Researcher: The target is a tRNA-specific adenosine deaminase from Alphaproteobacteria.

Target sequence: MMFNSPFKSRYMDLAINKAREAYRNGEVPVGAVIVNNEGEIVESAANSTISNHNPTDHAEMIVIRKVLRKLSVNRLDFCDLYVTLQPCPMCSHAISLTRIRRLYFGAYDKSYNLSDYSNHQKNFYKPEIVSGLSEDKCSRLLKDFFRELR

Starting minibinder: SRRLQRIGDLYNERVRQFLAAHGHDDEEFYFGLSKQPPELKAALRQLETDFFRRYLTGEEFAAYLRSR

Predicted starting complex, target first:
């Protein structure tokens, strides 16, 4: 078993801070952080689908585009992604296309079936996945947001 | 692993305090990690090792050493 969970929570805590930023802006509270293989934070992003008038502007999509542009690269196989909510099928596919090394996510998303994910199929690159990192913190934020919309 | 989550939270606070004592915000520090002084990074590695030696079981600490 790989033991690095306690110090990896710092990166998820930063992603949670971006999710709180999204919350304050009336966005679904999802945050994401990309870290390189030396432990340096390269970029972070908050969900911005309403603010940017673009339903594809999930935190994962924004942070991936930022890192690719910043580093002028086509692949992120030296990077890990921390996101507060399990990626949707769109973002999961983008993660596979960019060859992100590891995916850490906090809260689980029950909106999708496994068959909705194209990167579950054979011959698709899949990152190493670590799920449930800081799950309670991530889930609480989402529950609070949707409770307020009622 | 609620115990390990609590240990991680305590570790992150210890790192925050250490970095603040050296004039750094932790988020800013890790955004610029490649530019930080080698001696400060070494001090952080030592703080991490000492912290986990104290708070982890022998088996957990051995696994930590193998994984870092």
């Amino acid at each position: 078993m790989m033991f690095n969970s306690p110090f990896k929570s710092r990166y998820m805590d930063l992603a949670i801070n971006k999710a709180r930023e999204a919350y304050r802006n009336g966005e679904v509270p999802v945050g994401a952080v990309i870290v390189n293989n030396e432990g340096e934070i390269v970029e972070s992003a908050a969900n911005s689908t309403i603010s940017n008038h673009n339903p594809t502007d999930h935190a994962e999509m924004i942070v991936i585009r930022k890192v690719l542009r910043k580093l002028s690269v086509n692949r992120l196989d030296f990077c890990d992604l921390y996101v507060t909510l399990q990626p949707c099928p769109m973002c999961s596919h983008a993660i596979s296309l960019t060859r992100i090394r590891r995916l850490y996510f906090g809260a689980y998303d029950k909106s999708y079936n496994l068959s909705d994910y194209s990167n579950h199929q054979k011959n698709f690159y899949k990152p190493e996945i670590v799920s449930g990192l800081s799950e309670d913190k991530c889930s609480r934020l989402l529950k609070d947001f949707f409770r307020e919309l009622r | 692993s609620r115990r390990l989550q609590r240990i991680g939270d305590l570790y992150n606070e210890r790192v925050r305090q250490f970095l603040a004592a050296h004039g750094h915000d932790d988020e800013e520090f890790y955004f610029g990690l490649s530019k930080q002084p080698p001696e400060l990074k070494a001090a952080l590695r030592q703080l991490e090792t000492d912290f986990f030696r104290r708070y982890l079981t022998g088996e957990e600490f051995a696994a930590y050493l193998r994984s870092r």

Modeller: All structures and binding effects here are computed, from a structure prediction model's assessment of the interface, and none is measured.

Researcher: What does Q5L do in the binder's first helix?

Modeller: Q5 has no assignable partners, because the starting design has no reliable docked position. The variant ranks lower and is also unplaced, so the start remains the incumbent.

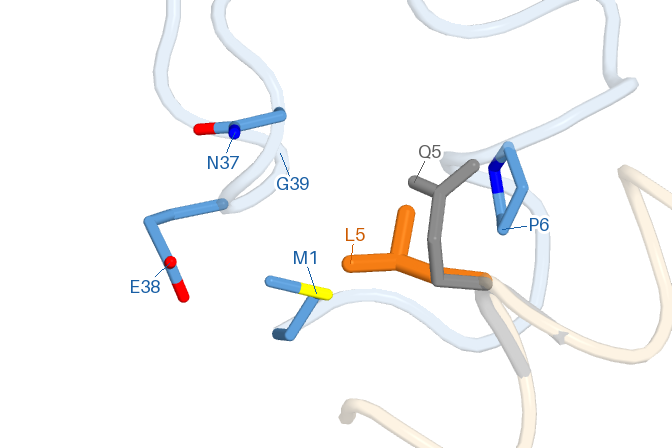
Q5L near target P6, E38 and G39, with the old binder overlaid on the new pose; the old side chain is gray, the new one orange and target residues blue. Only one of the repeated predictions is pictured each time, with dashes for its possible hydrogen bonds; the discussion ignores those that don't recur across predictions.

Researcher: And E27V, in the second helix?

Modeller: E27 likewise has no known partner. Valine is expected to give a weaker binder. The pose stays uncertain, so contacts cannot say why.

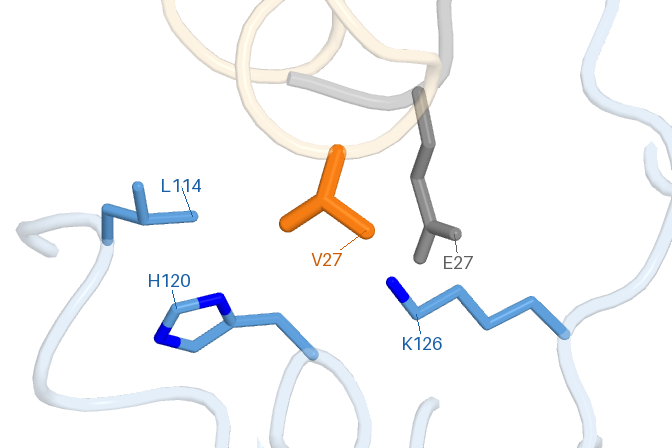
E27V with target L114, H120 and K126, the old binder overlaid on the new pose.

Researcher: What about E27Q/L56R, which includes a loop position?

Modeller: Neither original residue can be placed against the target. The pair ranks lower, still without a dependable pose, and the two effects cannot be separated.

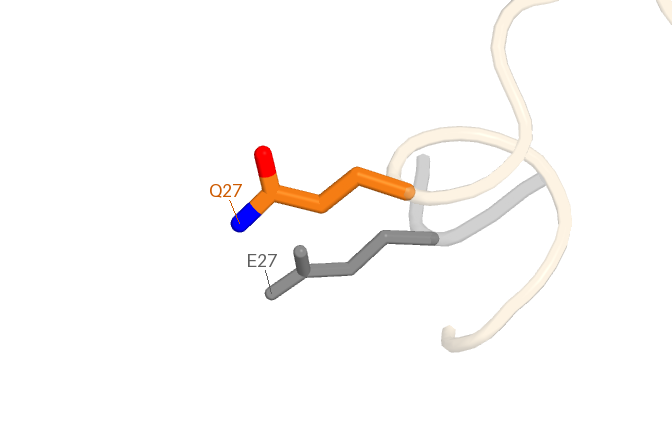
E27Q, the old binder overlaid on the new pose, with no target residue close enough to draw.

Researcher: How does F31W fare in the second helix?

Modeller: F31's partners are unknown. The larger ring is predicted to destabilize the complex, and the docking remains unresolved.

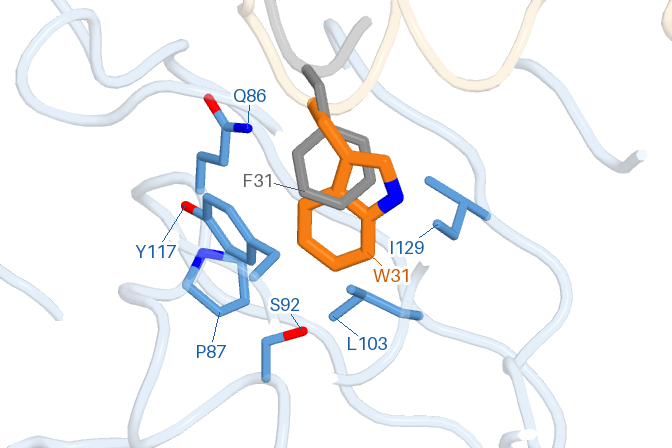
F31W with target Q86, P87 and Y117, the old binder overlaid on the new pose.

Researcher: And Q5P/F31Y?

Modeller: Starting from the same unplaced residues, this variant ranks lower and finds no settled position. Proline can disrupt a helix, but its share of the result is unknown.

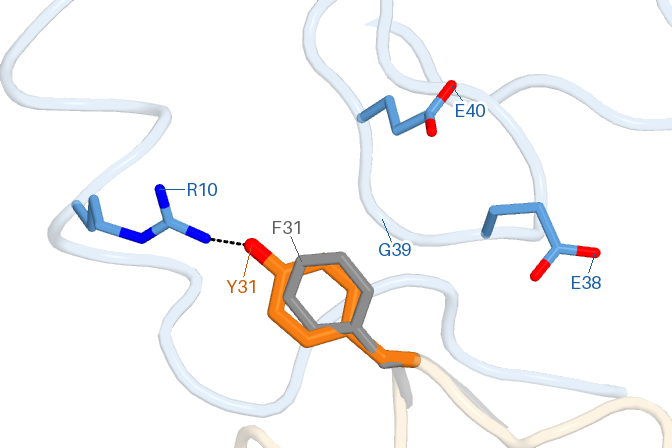
F31Y with target R10, E38, G39 and E40, the old binder overlaid on the new pose.

Researcher: What happens with L4Q in the first helix?

Modeller: L4 has no established contact. With glutamine, the design is expected to be a weaker binder, and no trustworthy interface emerges to explain it.

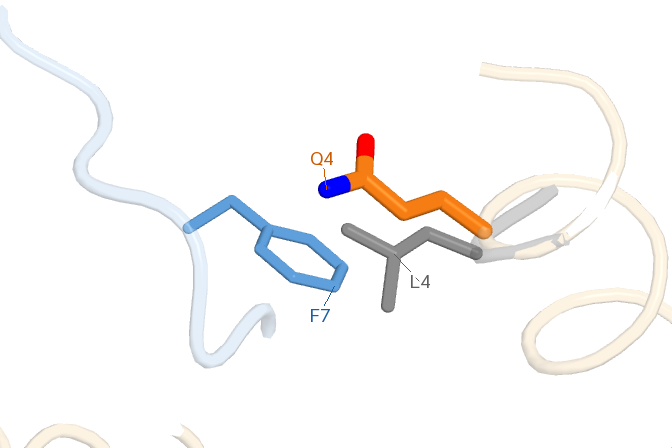
L4Q with target F7, the old binder overlaid on the new pose.

Researcher: How about E27S?

Modeller: E27 is still unplaced in the incumbent. Serine ranks lower and leaves the docking in doubt.

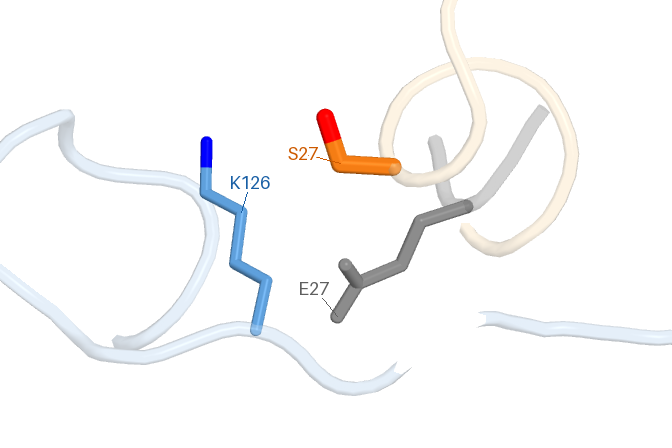
E27S with target K126, the old binder overlaid on the new pose.

Researcher: What does Q5E/F31E do?

Modeller: Neither Q5 nor F31 has a defined partner. Together the changes are predicted to stabilize the complex, and this becomes the incumbent. A credible pose appears, with binder E5 against target S134 and binder E31 against target I41. E5 also lies near the like charge of target D136, so simple charge attraction is not an obvious explanation. Neither change can be credited alone.

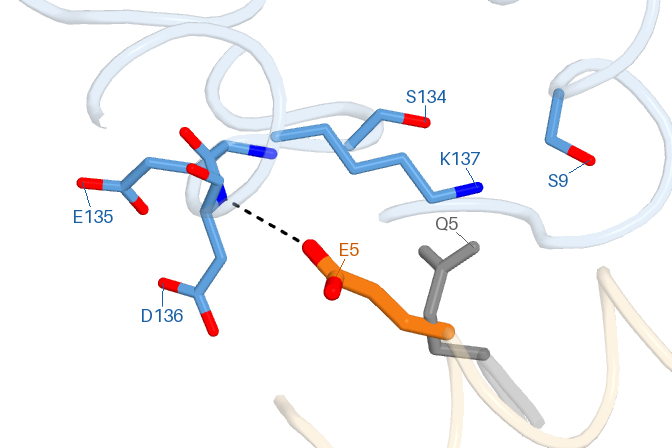
Q5E with target S9, S134, E135, D136 and K137.

Researcher: From there, what about L33K in the second helix?

Modeller: L33 rests against G39 and E40 in a target loop. The variant ranks far lower and loses its defined pose. Lysine might seem suited to an acidic neighbour, but leucine's branched, nonpolar shape probably matters more.

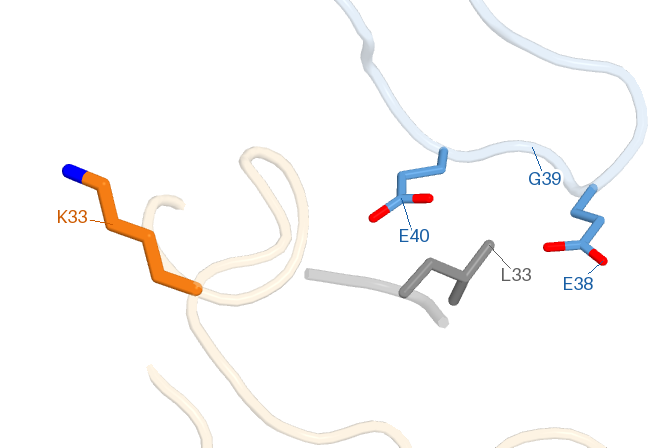
L33K with target E38, G39 and E40, the variant overlaid on the earlier design's pose.

Researcher: And Y64R, in the fourth helix?

Modeller: Y64 lies against target F7. Arginine is expected to make a weaker binder, and the docking becomes uncertain. A flexible, charged side chain is probably a poor substitute for a ring beside phenylalanine.

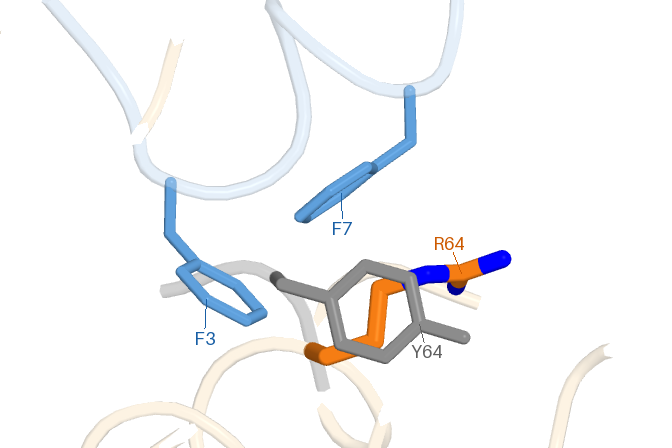
Y64R with target F3 and F7.

Researcher: What comes of G32N in the second helix?

Modeller: G32 only grazes target E40. This variant ranks higher and takes over as incumbent. N32 is just as marginal a contact, but the backbones of binder L33 and S34 now hydrogen-bond to E40. Binder L4 also meets target P6, while binder N12 loses a hydrogen bond to target R10. The benefit seems indirect, perhaps because replacing a flexible glycine steadies this segment.

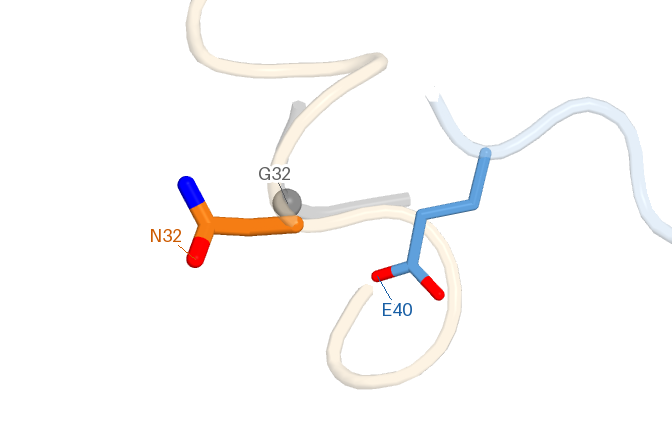
G32N with target E40.

Researcher: What about F52W in the third helix?

Modeller: F52 sits on target P6 and F7. Tryptophan is expected to give a much stronger binder, and is carried forward. It keeps those partners, and its broader ring may cover them better.

The first helix's contacts shift too. Binder E5 hydrogen-bonds to the backbone of target K137, and binder N12 contacts target S9 and bonds to its backbone. Binder D9 is no longer close to the like-charged target D13. Binder I7 and Y11 give up their contacts with target P6 and F7, respectively.

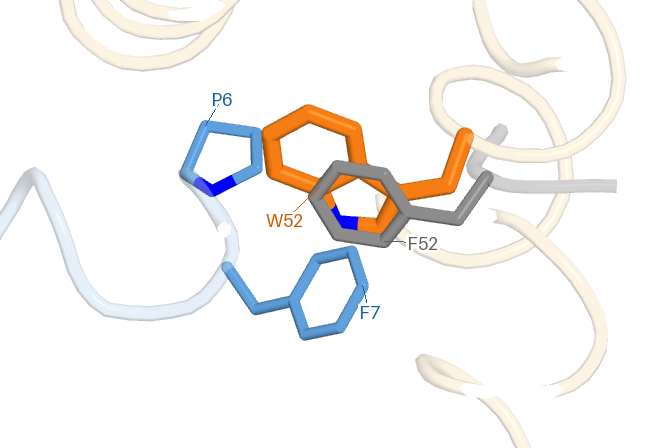
F52W with target P6 and F7.

Researcher: And L56Y, in the loop after that helix?

Modeller: L56 touches target F7. The change is predicted to destabilize the complex greatly. Tyrosine lies on target F3 and P6 instead, the backbone bonds to target K137 and S9 disappear, and binder D9 again approaches target D13. The extra bulk may displace the binder.

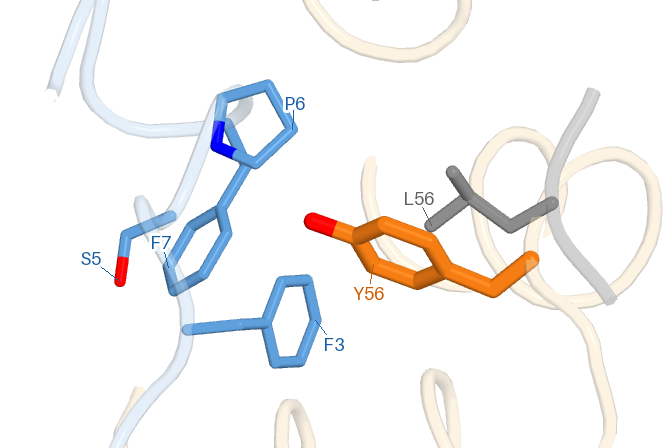
L56Y with target F3, S5, P6 and F7.

Researcher: How does Y64W compare?

Modeller: Y64 is still on target F7. The variant ranks far lower. Tryptophan keeps that contact, but binder E5 loses its hold on target D136 and K137, and binder N12 its bond to the S9 backbone. Taken with the arginine result, this suggests tyrosine's size and shape both suit the spot.

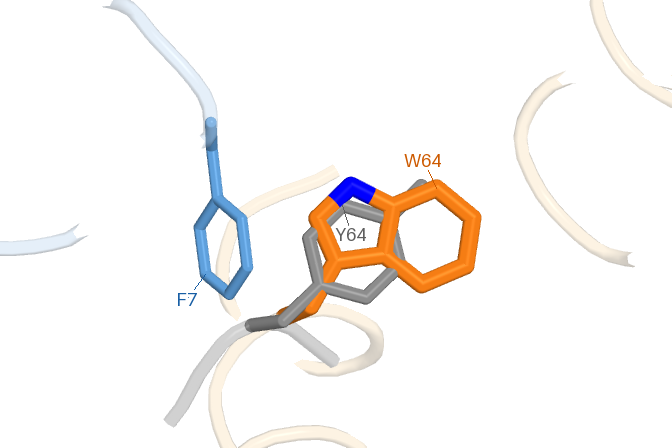
Y64W with target F7.

Researcher: What does E27L do?

Modeller: In the incumbent, E27 just brushes target L14 and S44. Leucine is predicted to stabilize the complex, giving a new incumbent. It packs against target I41, plausibly a better match for a nonpolar side chain than for a charged one. Valine ranked lower here, but it is shorter and was in the unplaced starting design, as were glutamine and serine.

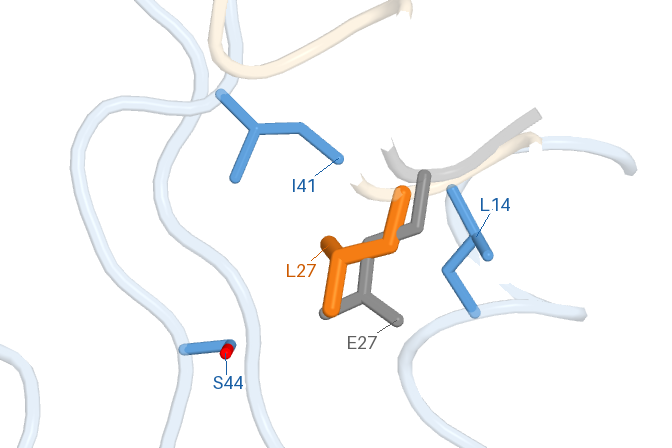
E27L with target L14, I41 and S44.

Researcher: And E48Y, in the third helix?

Modeller: E48 has no persistent contact with the target. Tyrosine is expected to give a much weaker binder, with no reliable pose. The contacts don't explain this.

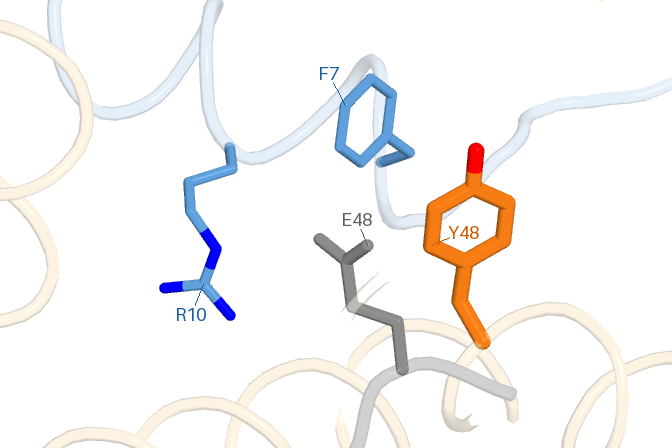
E48Y with target F7 and R10.

Researcher: What happens with L33A?

Modeller: L33 covers target G39 and E40, and its backbone bonds to E40. Alanine ranks far lower, and the binder can no longer be placed. It could offer the same backbone bond, so, as with lysine, the loss probably traces to leucine's side chain.

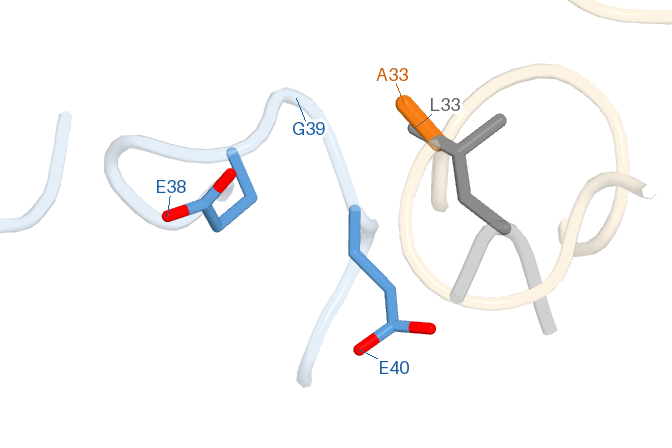
L33A with target E38, G39 and E40, the variant overlaid on the earlier design's pose.

Researcher: And L27Y?

Modeller: L27 leans on target I41. The variant ranks about level, so leucine stays. Tyrosine keeps I41 and adds packing and a hydrogen bond with target S44, but binder E31 loses its contact with I41. The gain and loss may cancel.

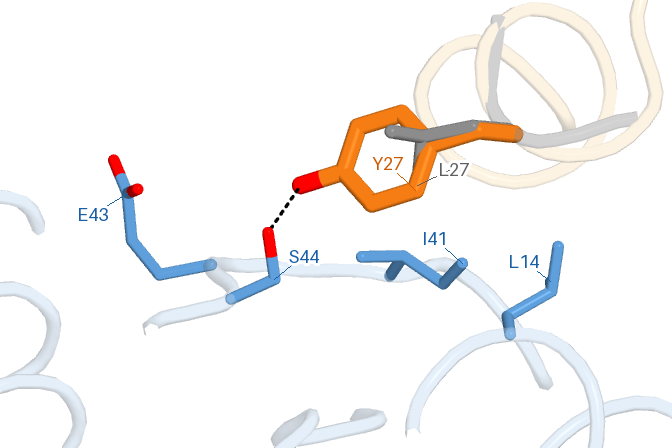
L27Y with target L14, I41, E43 and S44.

Researcher: Which design is best overall?

Modeller: The one carrying Q5E/E27L/F31E/G32N/F52W. It ranks far higher than the start and has a confidently predicted interface.

Final sequence: SRRLERIGDLYNERVRQFLAAHGHDDLEFYENLSKQPPELKAALRQLETDFWRRYLTGEEFAAYLRSR

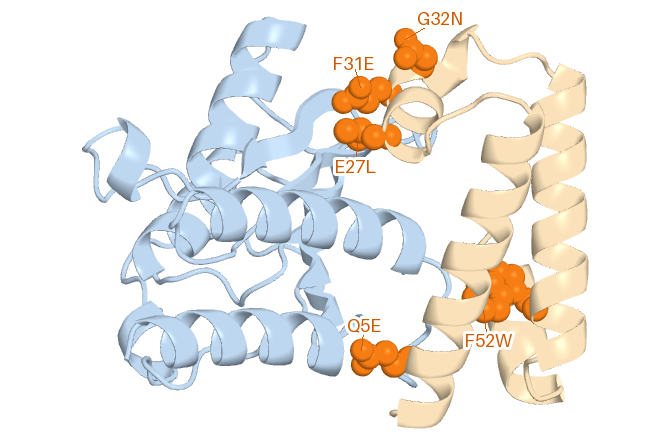
The final complex, with the target pale blue, the binder pale orange and side chains that differ from the start as orange spheres.

Researcher: What does this target want from a binder?

Modeller: The predictions favor closely fitted nonpolar cover for target P6 and F7: tryptophan at binder position 52 on both, with leucine at 56 and tyrosine at 64 on F7. Along target G39 to I41, they favor leucine at 33 and leucine or tyrosine at 27, with asparagine over glycine at 32 and backbone hydrogen bonds to E40. Glutamates at 5 and 31 are supported only as a pair.

In the final model, binder E5 bonds to the target backbone from E135 to K137, and binder R2 and D9 form salt bridges with target D136 and K137, respectively. Binder N12 bonds to target S9 and R10, and binder Y30 packs on target R10, Y11 and I41. The importance of R2, D9, N12 and Y30 is untested.

The predictions argue against lysine or alanine at 33, arginine at 64, and tyrosine at 48. Above all, avoid assuming that more bulk near F7 helps: a larger side chain is favored at 52 but strongly disfavored at 56 and 64.